Designing a nanobody against a Thermococcus protein

The target is a nucleotidyltransferase domain-containing protein from Thermococcus.

Target sequence: MPVIPRDELLGILREVKGKLKELLGDDLVEVILFGSYARGEAREGSDVDVLVITRRRLTPEEDWELGELMTDLVLKYGVVVSLVVYPKREEPKDPFFLTAMEEGIKV

Starting nanobody binder, numbered sequentially along the chain: EVQLVESGGGLVQPGRSLTLSCAASGFTVSNYDVGWYRQAPGKQRELVAAIDSEGIYYADSVKGRFTISRDNAKNSIYLQMNSLRPEDTALYYCAANLKIGPRWFFYWGQGTQVTVSS

Predicted complex (target, then binder):
């Protein structure tokens, strides 16, 4: 798996965010790049870690449409995408979510 | 290594039936979300049917004609297609969404062609 320059990856993810906004409307809160790419530590074989924060749980149709959008990244750019979908909570306690927010880059 | 291998496609006359099969390896089909997509020439890929933890989904265009199922002993996913129409002509893909903890991993097979024509 090739390493994509971080700025190029962020540009790609901004286009995906636009498509997500069309799909989810006001229920899309944020798209965040996290993990090794966000930390500048990506190596050959690193996943592209993407956090999608929503106001509600997605429907089955929305789950699979999100998967289709992520597959376009895989097929077009030859990267593996690791996706996290997180319904926003007033008091988030999930250590994984909190770590991703701390290190992540808003798309 | 996760793999999905579709089979069962072919050329059939309108009104006939086909069963598509998807052999899965690298994961247990009963533990994760599974489904079938199709892509017709010049059209966007569309979700046809899926099984997840909340139940079974069918696209409106196939409700009452198509049935998704899985066989845990064979670790396989099926799509029974009845009353086929020319509009069902497409490349059909088996797909899985492996939700592992908070992470989602999407996998697709190579596809199997279904052609419905006189």
């Amino acid at each position: 798996m090739p390493v994509i320059p971080r700025d190029e990856l962020l540009g790609i993810l901004r286009e995906v965010k636009g498509k997500l906004k069309e799909l989810l409307g006001d229920d899309l809160v944020e798209v965040i790049l996290f993990g090794s790419y966000a930390r500048g530590e990506a190596r050959e074989g690193s996943d592209v870690d993407v956090l999608v924060i929503t106001r509600r749980r997605l429907t089955p149709e929305e789950d699979w449409e999100l998967g289709e959008l992520m597959t376009d990244l895989v097929l077009k750019y030859g990267v593996v995408v690791s996706l996290v979908v997180y319904p926003k909570r007033e008091e988030p306690k999930d250590p994984f979510f909190l770590t991703a927010m701390e290190e992540g880059i808003k798309v | 290594e996760v793999q999905l291998v579709e089979s069962g496609g072919g050329l059939v006359q309108p009104g006939r039936s086909l069963t598509l099969s998807c052999a899965a390896s690298g994961f247990t089909v009963s533990n994760y979300d599974v489904g079938w997509y199709r892509q017709a020439p010049g059209k966007q890929r569309e979700l046809v049917a899926a099984i997840d933890s909340e139940g079974i989904y069918y696209a409106d265009s196939v409700k009452g004609r198509f049935t998704i199922s899985r066989d845990n002993a064979k670790n396989s996913i099926y799509l029974q297609m009845n009353s086929l129409r020319p509009e069902d002509t497409a490349l059909y893909y088996c797909a899985a969404n492996l939700k592992i903890g908070p992470r989602w991993f999407f996998y697709w097979g190579q596809g199997t062609q279904v052609t419905v024509s006189s």

All the structures and binding effects described here are predicted by computation, and none has been measured.

Q: Is the binder mutation Y57R predicted to strengthen or weaken the complex with the target?

A: It is predicted to weaken it. The binder's Y57, in CDR2, rests against target E61 and hydrogen-bonds to it. Arginine could in principle pair with that glutamate, but the variant cannot be placed reliably on the target. The starting design remains the parent sequence, the best so far and the base for the next trial.

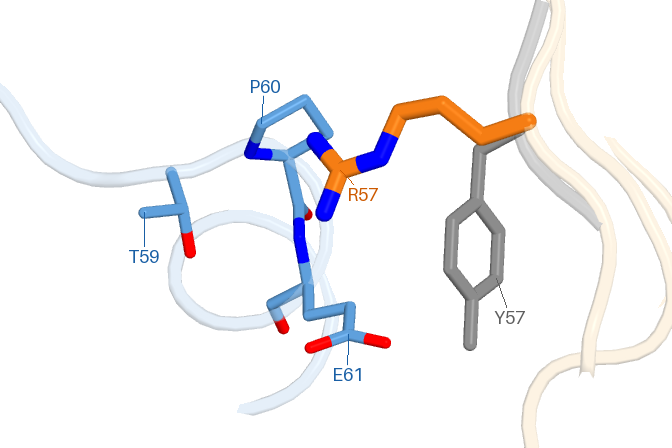
Y57R overlaid on the parent's pose, with the old side chain gray, the new one orange, and target T59, P60 and E61 blue. Only one of the repeated predictions is pictured each time, with dashes for its possible hydrogen bonds; a bond that most other predictions lack is treated as absent in the text.

Q: If the E54G+Y57R+P102F variant were made, would it lose grip on the target?

A: No, its predicted grip would tighten. In the binder's CDR3, P102 only grazes target L83 and V84, whereas F102 lies against target Y86 and P87 and forms a backbone hydrogen bond with V85. Binder R103 also settles against target V84, and binder D52 hydrogen-bonds to target W64. In CDR2, E54 has no stable contact, and the new G54 and R57 merely brush the target. This suggests that P102F contributes, though it is not tested alone. All three mutations enter the parent sequence.

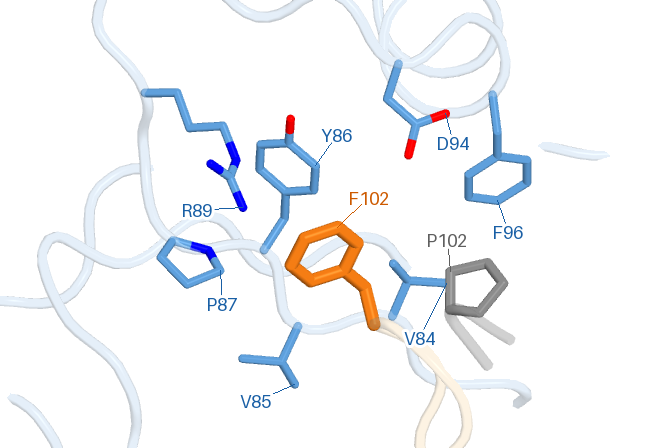
P102F beside target V84, V85, Y86, P87 and F96.

Q: True or false: A95D would boost the binder's affinity for the target.

A: False; predicted affinity falls sharply. Binder A95, at the start of CDR3, lightly touches target W64. The variant has no dependable binding position, plausibly because a charged carboxylate is costly to bury beside a tryptophan ring.

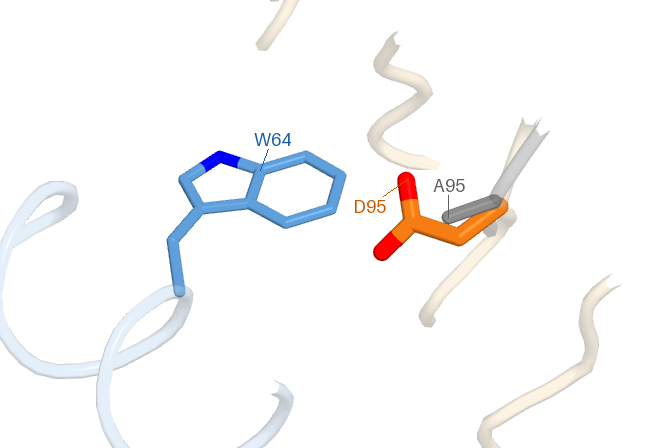
A95D overlaid on the parent's pose, next to target W64.

Q: How is binding affected by D52L+W104P?

A: Very negatively, in the prediction. Binder D52, in CDR2, hydrogen-bonds to target W64. Binder W104, in CDR3, sits against target D63, L83 and V85 and bonds to L83 backbone to backbone. Leucine's side chain cannot hydrogen-bond, and proline lacks both the large aromatic ring and a backbone NH. Either change could explain why no reliable complex emerges.

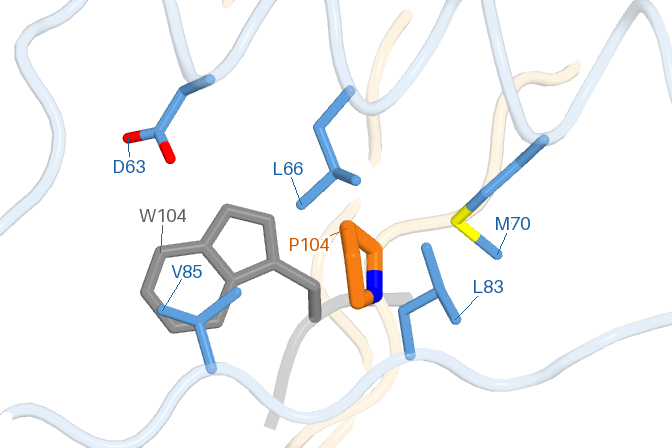
W104P with target D63, L66, M70, L83 and V85.

Q: Does N97L+F106I strengthen or weaken the complex?

A: It strengthens the modelled complex. In the binder's CDR3, N97 only skims target D63, while L97 nestles against both D63 and W64, a sensible place for a nonpolar side chain. Binder F106 lies on target L66, G67 and M70; I106 instead meets W64, G67 and E68, with a backbone hydrogen bond to T71. Binder R57 gains a salt bridge to target E61, although binder F102 gives up its bond to target V85 and its contact with Y86. The two mutations share the credit, and both join the parent sequence.

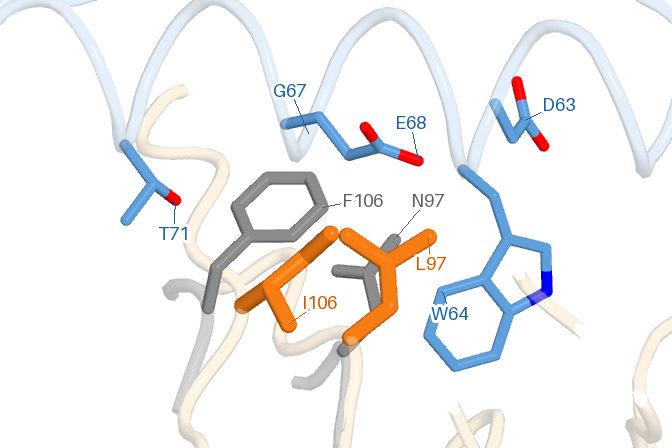
N97L+F106I, with the old binder overlaid on the new pose, beside target D63, W64, G67, E68 and T71.

Q: If the D33N+F102P variant were made, would it lose grip on the target?

A: Yes, its grip is expected to loosen greatly. Binder D33, in CDR1, touches target W64 but lies near the like-charged D63, a repulsion that asparagine would remove. Binder F102 now contacts target S82, V84 and F96 and bonds to the backbone of L83, an arrangement proline may disrupt. With no trustworthy placement for the variant, the two effects cannot be separated.

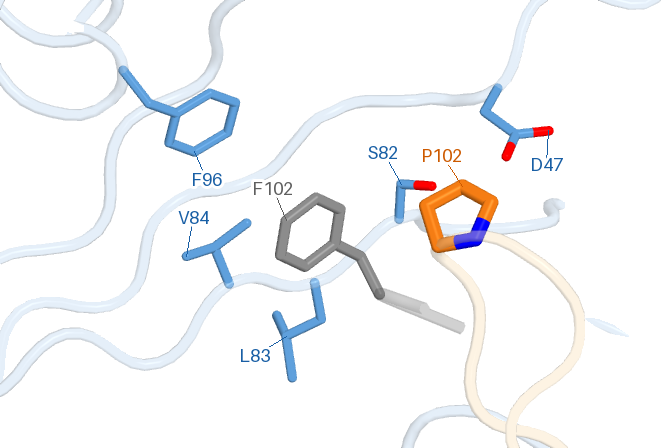
F102P overlaid on the parent's pose, near target S82, L83, V84 and F96.

Q: True or false: R103Y would boost the binder's affinity.

A: False; computed affinity goes down steeply. Binder R103, in CDR3, forms a salt bridge with target D47. Tyrosine finds no lasting contact, and the binder shifts. Positive charge seems valuable beside this acidic part of the target.

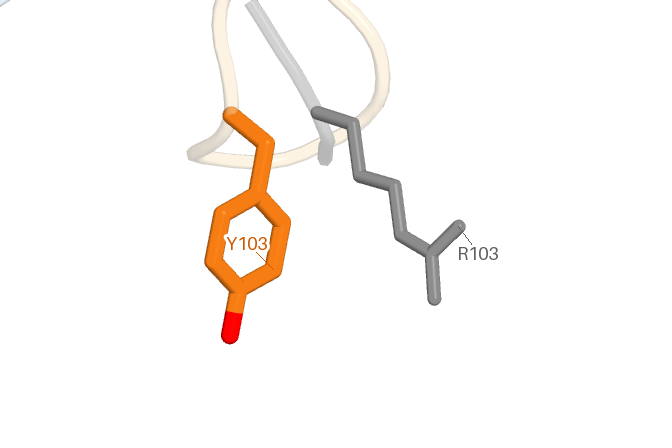
R103Y, with the old binder overlaid on the new pose and no target residue near enough to draw.

Q: How is binding affected by A50Y+I106N?

A: Negatively, as modelled. Binder A50, in CDR2, and I106 both lie against target W64. The variant binds in a different orientation, with Y50 on target L75 and N106 on target V80. Perhaps the space around W64 cannot take a bulky tyrosine, or perhaps polar asparagine suits it poorly.

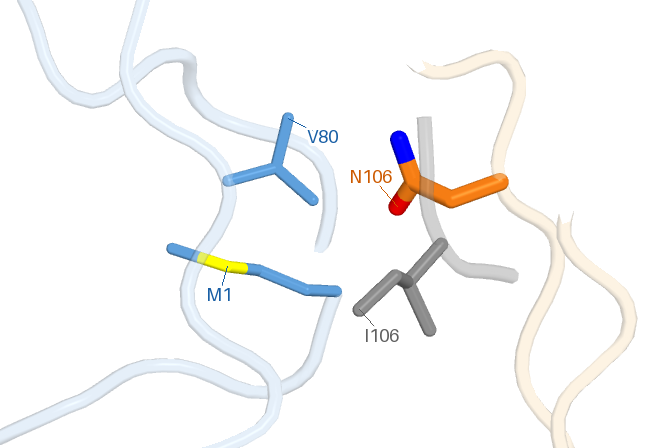
I106N, with the old binder overlaid on the new pose, near target M1 and V80.

Q: Does G54W+R57N+I106T strengthen or weaken the complex?

A: It greatly weakens the predicted complex, leaving no well-defined binding position. Binder G54, which brushes target P60, becomes bulky. Binder R57 loses the charge that pairs with target E61, and binder I106 becomes smaller and more polar beside target W64. Any of these could be responsible.

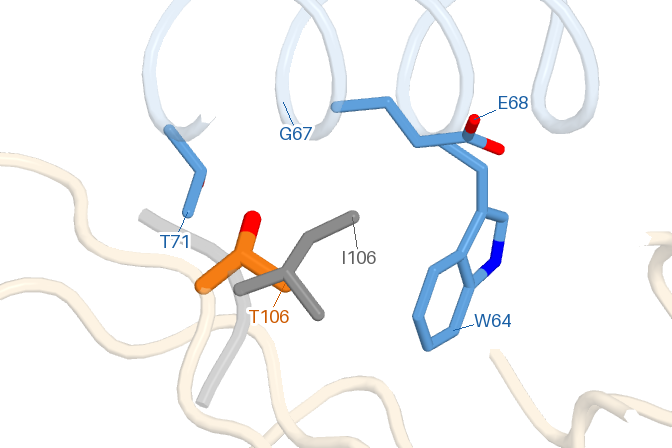
I106T overlaid on the parent's pose, beside target W64, G67, E68 and T71.

Q: If the R57I+I106Y variant were made, would it lose grip on the target?

A: Yes, its computed grip would be far looser. Isoleucine cannot reproduce binder R57's salt bridge to target E61, and tyrosine may crowd the target helix where binder I106 fits against G67. Both ideas are tentative, since the variant's placement is uncertain.

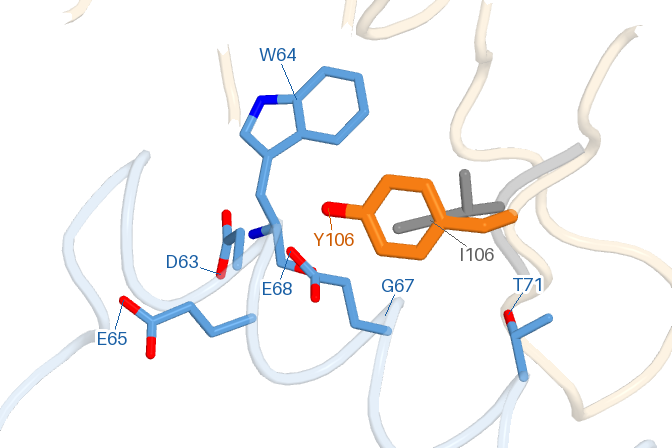
I106Y overlaid on the parent's pose, near target D63, W64, G67, E68 and T71.

Q: True or false: D33E+R103K+I106L would boost the binder's affinity.

A: False; predicted affinity drops a long way. Each mutation keeps its chemical class: an acid near target D63, a base facing target D47 and a hydrophobic group on target W64. Yet no convincing complex forms. Length and shape may matter, but the contacts do not explain the loss.

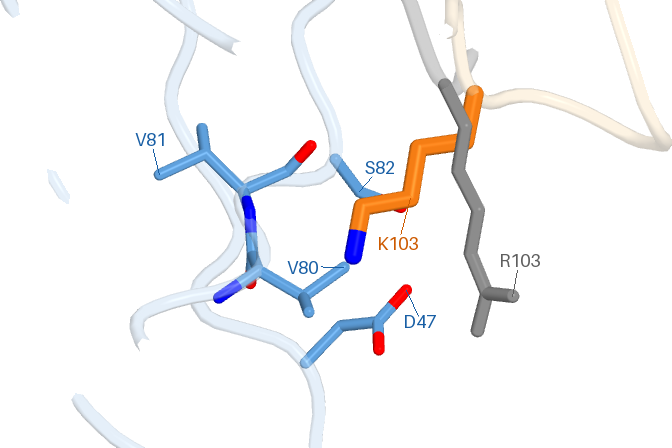
R103K overlaid on the parent's pose, near target D47, V80, V81 and S82.

Q: How is binding affected by A95M+L97V+F102Y?

A: The predicted effect is strongly negative. Binder A95 and L97 both border target W64, where methionine may be too long and valine too short. Tyrosine adds a hydroxyl to binder F102, which sits by the nonpolar target V84 and F96. There is no reliable structure to decide among these possibilities.

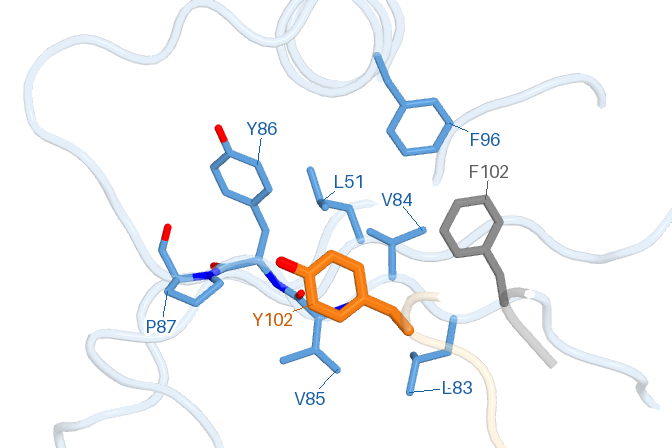
F102Y overlaid on the parent's pose, near target L83, V84, V85, Y86 and F96.

Q: Does L97R strengthen or weaken the complex?

A: It weakens the modelled complex severely. Binder L97 rests on target D63 and W64. Arginine still touches W64 and reaches further, making a salt bridge to target E68 and hydrogen bonds to T71 and the backbone of G67. However, the binder shifts: its framework Y37 leaves target W64 and E68, and its D52 loses the hydrogen bond to W64. The new polar contacts apparently cannot repay the disturbed fit around the tryptophan.

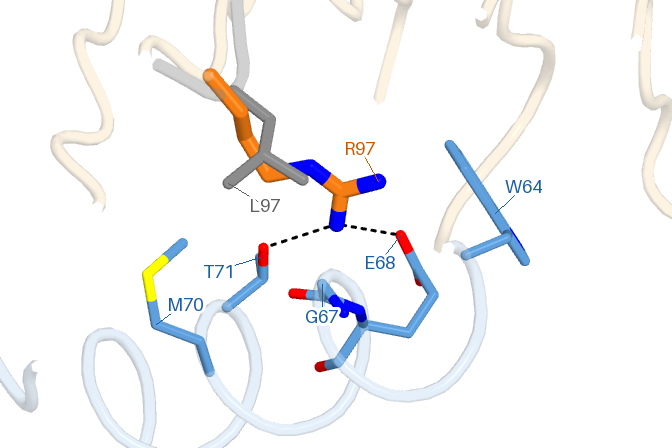
L97R, with the old binder overlaid on the new pose, beside target W64, G67, E68 and T71.

Q: If the F102P variant were made, would it lose grip on the target?

A: Yes, its predicted grip would loosen a great deal. Binder F102 touches target S82, V84 and F96 and bonds to the backbone of L83, while proline holds no stable contact. The binder moves, losing the salt bridges from its R57 to target E61 and its R103 to target D47. This trial isolates F102, suggesting that its ring, its backbone bonding or both help anchor CDR3.

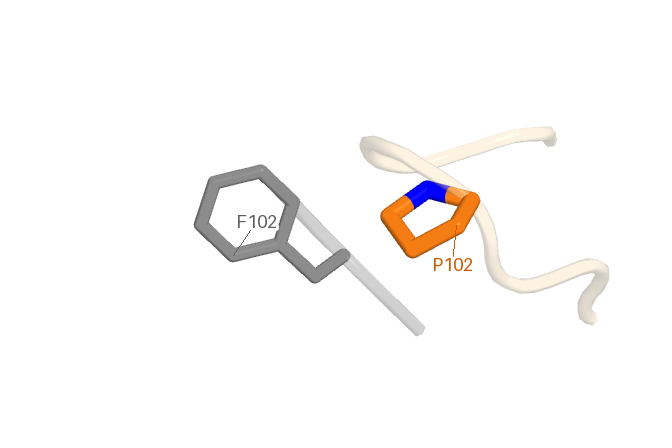
F102P, with the old binder overlaid on the new pose and no target residue within drawing range.

Q: True or false: D33E+R103E would boost the binder's affinity.

A: False; expected affinity is far lower, and the variant has no clear placement. Reversing binder R103's charge would put an acid opposite its partner, target D47, while binder E33 remains negative near target D63. Repulsion is a likely cause, though neither mutation is tested alone.

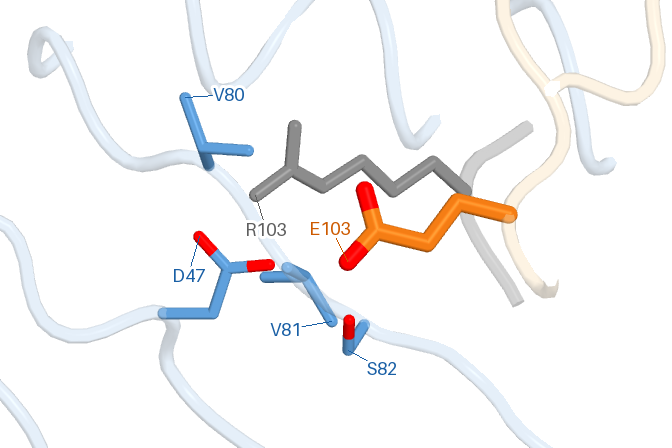
R103E overlaid on the parent's pose, near target D47, V80, V81 and S82.

Q: How is binding affected by W104Y?

A: Very positively, in the prediction. Binder W104 lies against target D63, L66, M70 and V85. Tyrosine keeps these contacts except M70, adds a hydrogen bond to target D63 and bonds backbone to backbone with target L83. Binder F102 trades its backbone bond with target L83 for one with V85, and binder K99 settles against target D63. A smaller ring with a polar tip seems to suit this nonpolar spot with an acidic rim, letting CDR3 align along the target strand. W104Y joins the parent sequence.

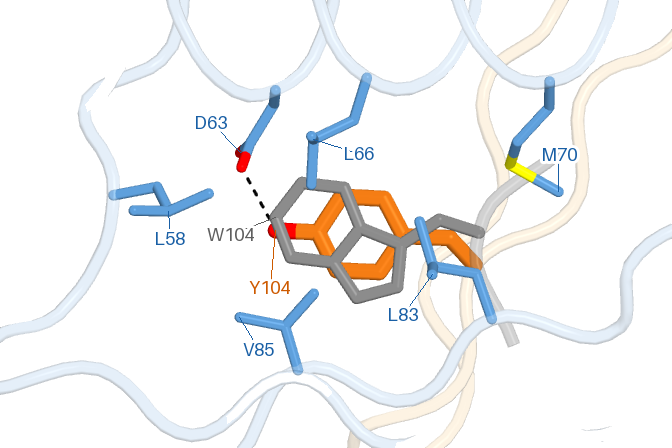
W104Y, with the old binder overlaid on the new pose, among target D63, L66, M70, L83 and V85.

Q: Does S53V+Y104Q strengthen or weaken the complex?

A: It is predicted to weaken it greatly. In the binder's CDR2, V53 meets target P60 more fully than serine does. But binder Q104 keeps only the contact with target L66, losing the hydrogen bonds to D63 and L83 and the packing against D63 and V85. Losing the tyrosine is the likelier cause, although the mutations come together.

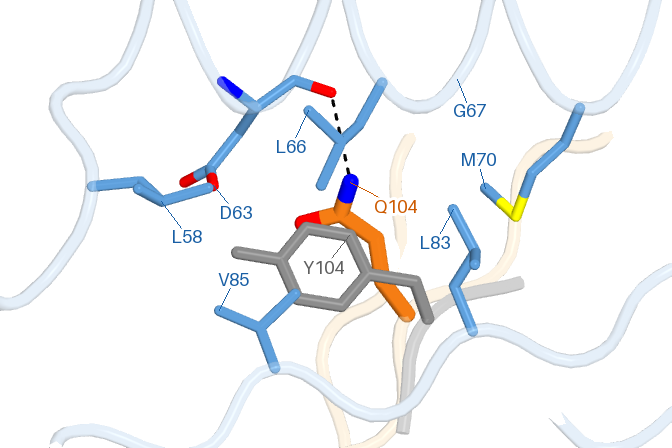
Y104Q among target D63, L66, M70, L83 and V85.

Q: If the G35L+K99L+I106V variant were made, would it lose grip on the target?

A: Yes, its modelled grip would be much looser. Leucine may crowd target W64 where binder G35, in CDR1, just reaches it. In CDR3, K99L removes a salt bridge to target D63, and I106V trims a side chain resting on target W64 and G67. The variant cannot be positioned with confidence, so the cause stays open.

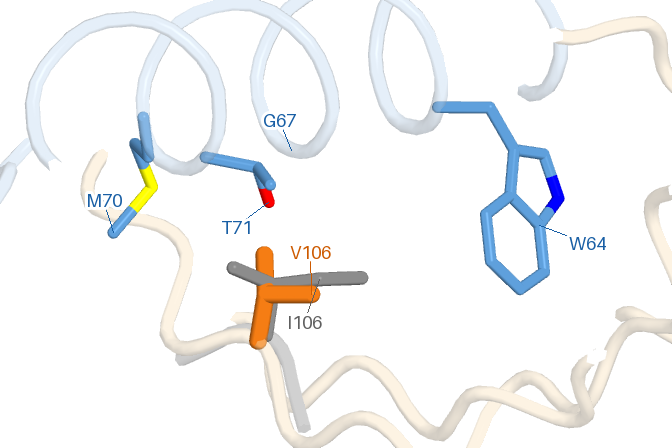
I106V overlaid on the parent's pose, beside target W64, G67, M70 and T71.

The best design overall carries E54G+Y57R+N97L+P102F+W104Y+F106I. It is predicted to bind far better than the start, with a confidently modelled interface.

Final sequence: EVQLVESGGGLVQPGRSLTLSCAASGFTVSNYDVGWYRQAPGKQRELVAAIDSGGIRYADSVKGRFTISRDNAKNSIYLQMNSLRPEDTALYYCAALLKIGFRYFIYWGQGTQVTVSS

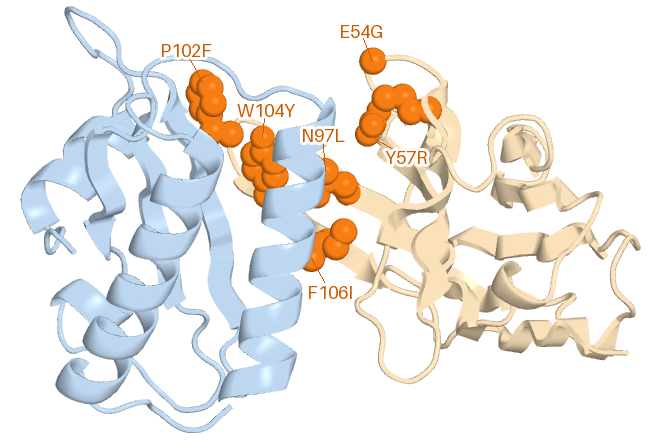
The whole final complex, with the target pale blue, the binder pale orange and the side chains that differ from the start as orange spheres.

The predictions favor a binder that encloses target W64. Binder D33, Y37, L47, A50, A95, L97 and I106 surround that ring, and binder D52 hydrogen-bonds to it. Small side chains at binder positions 35, 50 and 95 appear to leave it room, while leucine at 97 and isoleucine at 106 supply nonpolar packing. Along the same helix, binder K99 pairs with target D63, and framework Y37 and W108 hydrogen-bond to target E68 and T71 respectively.

They also favor a CDR3 that runs along the target strand from S82 to P87. This calls for phenylalanine at binder position 102 and tyrosine at 104, both making backbone hydrogen bonds, with arginine between them to reach a target acid (D47 earlier, D49 in the final design).

The predictions disfavor proline at binder position 102, aspartate at 95, arginine at 97 and the loss of R103. With less certainty, because the mutations come in groups, they also disfavor extra bulk beside target W64, a nonaromatic residue at binder position 104 and the replacement of binder I106.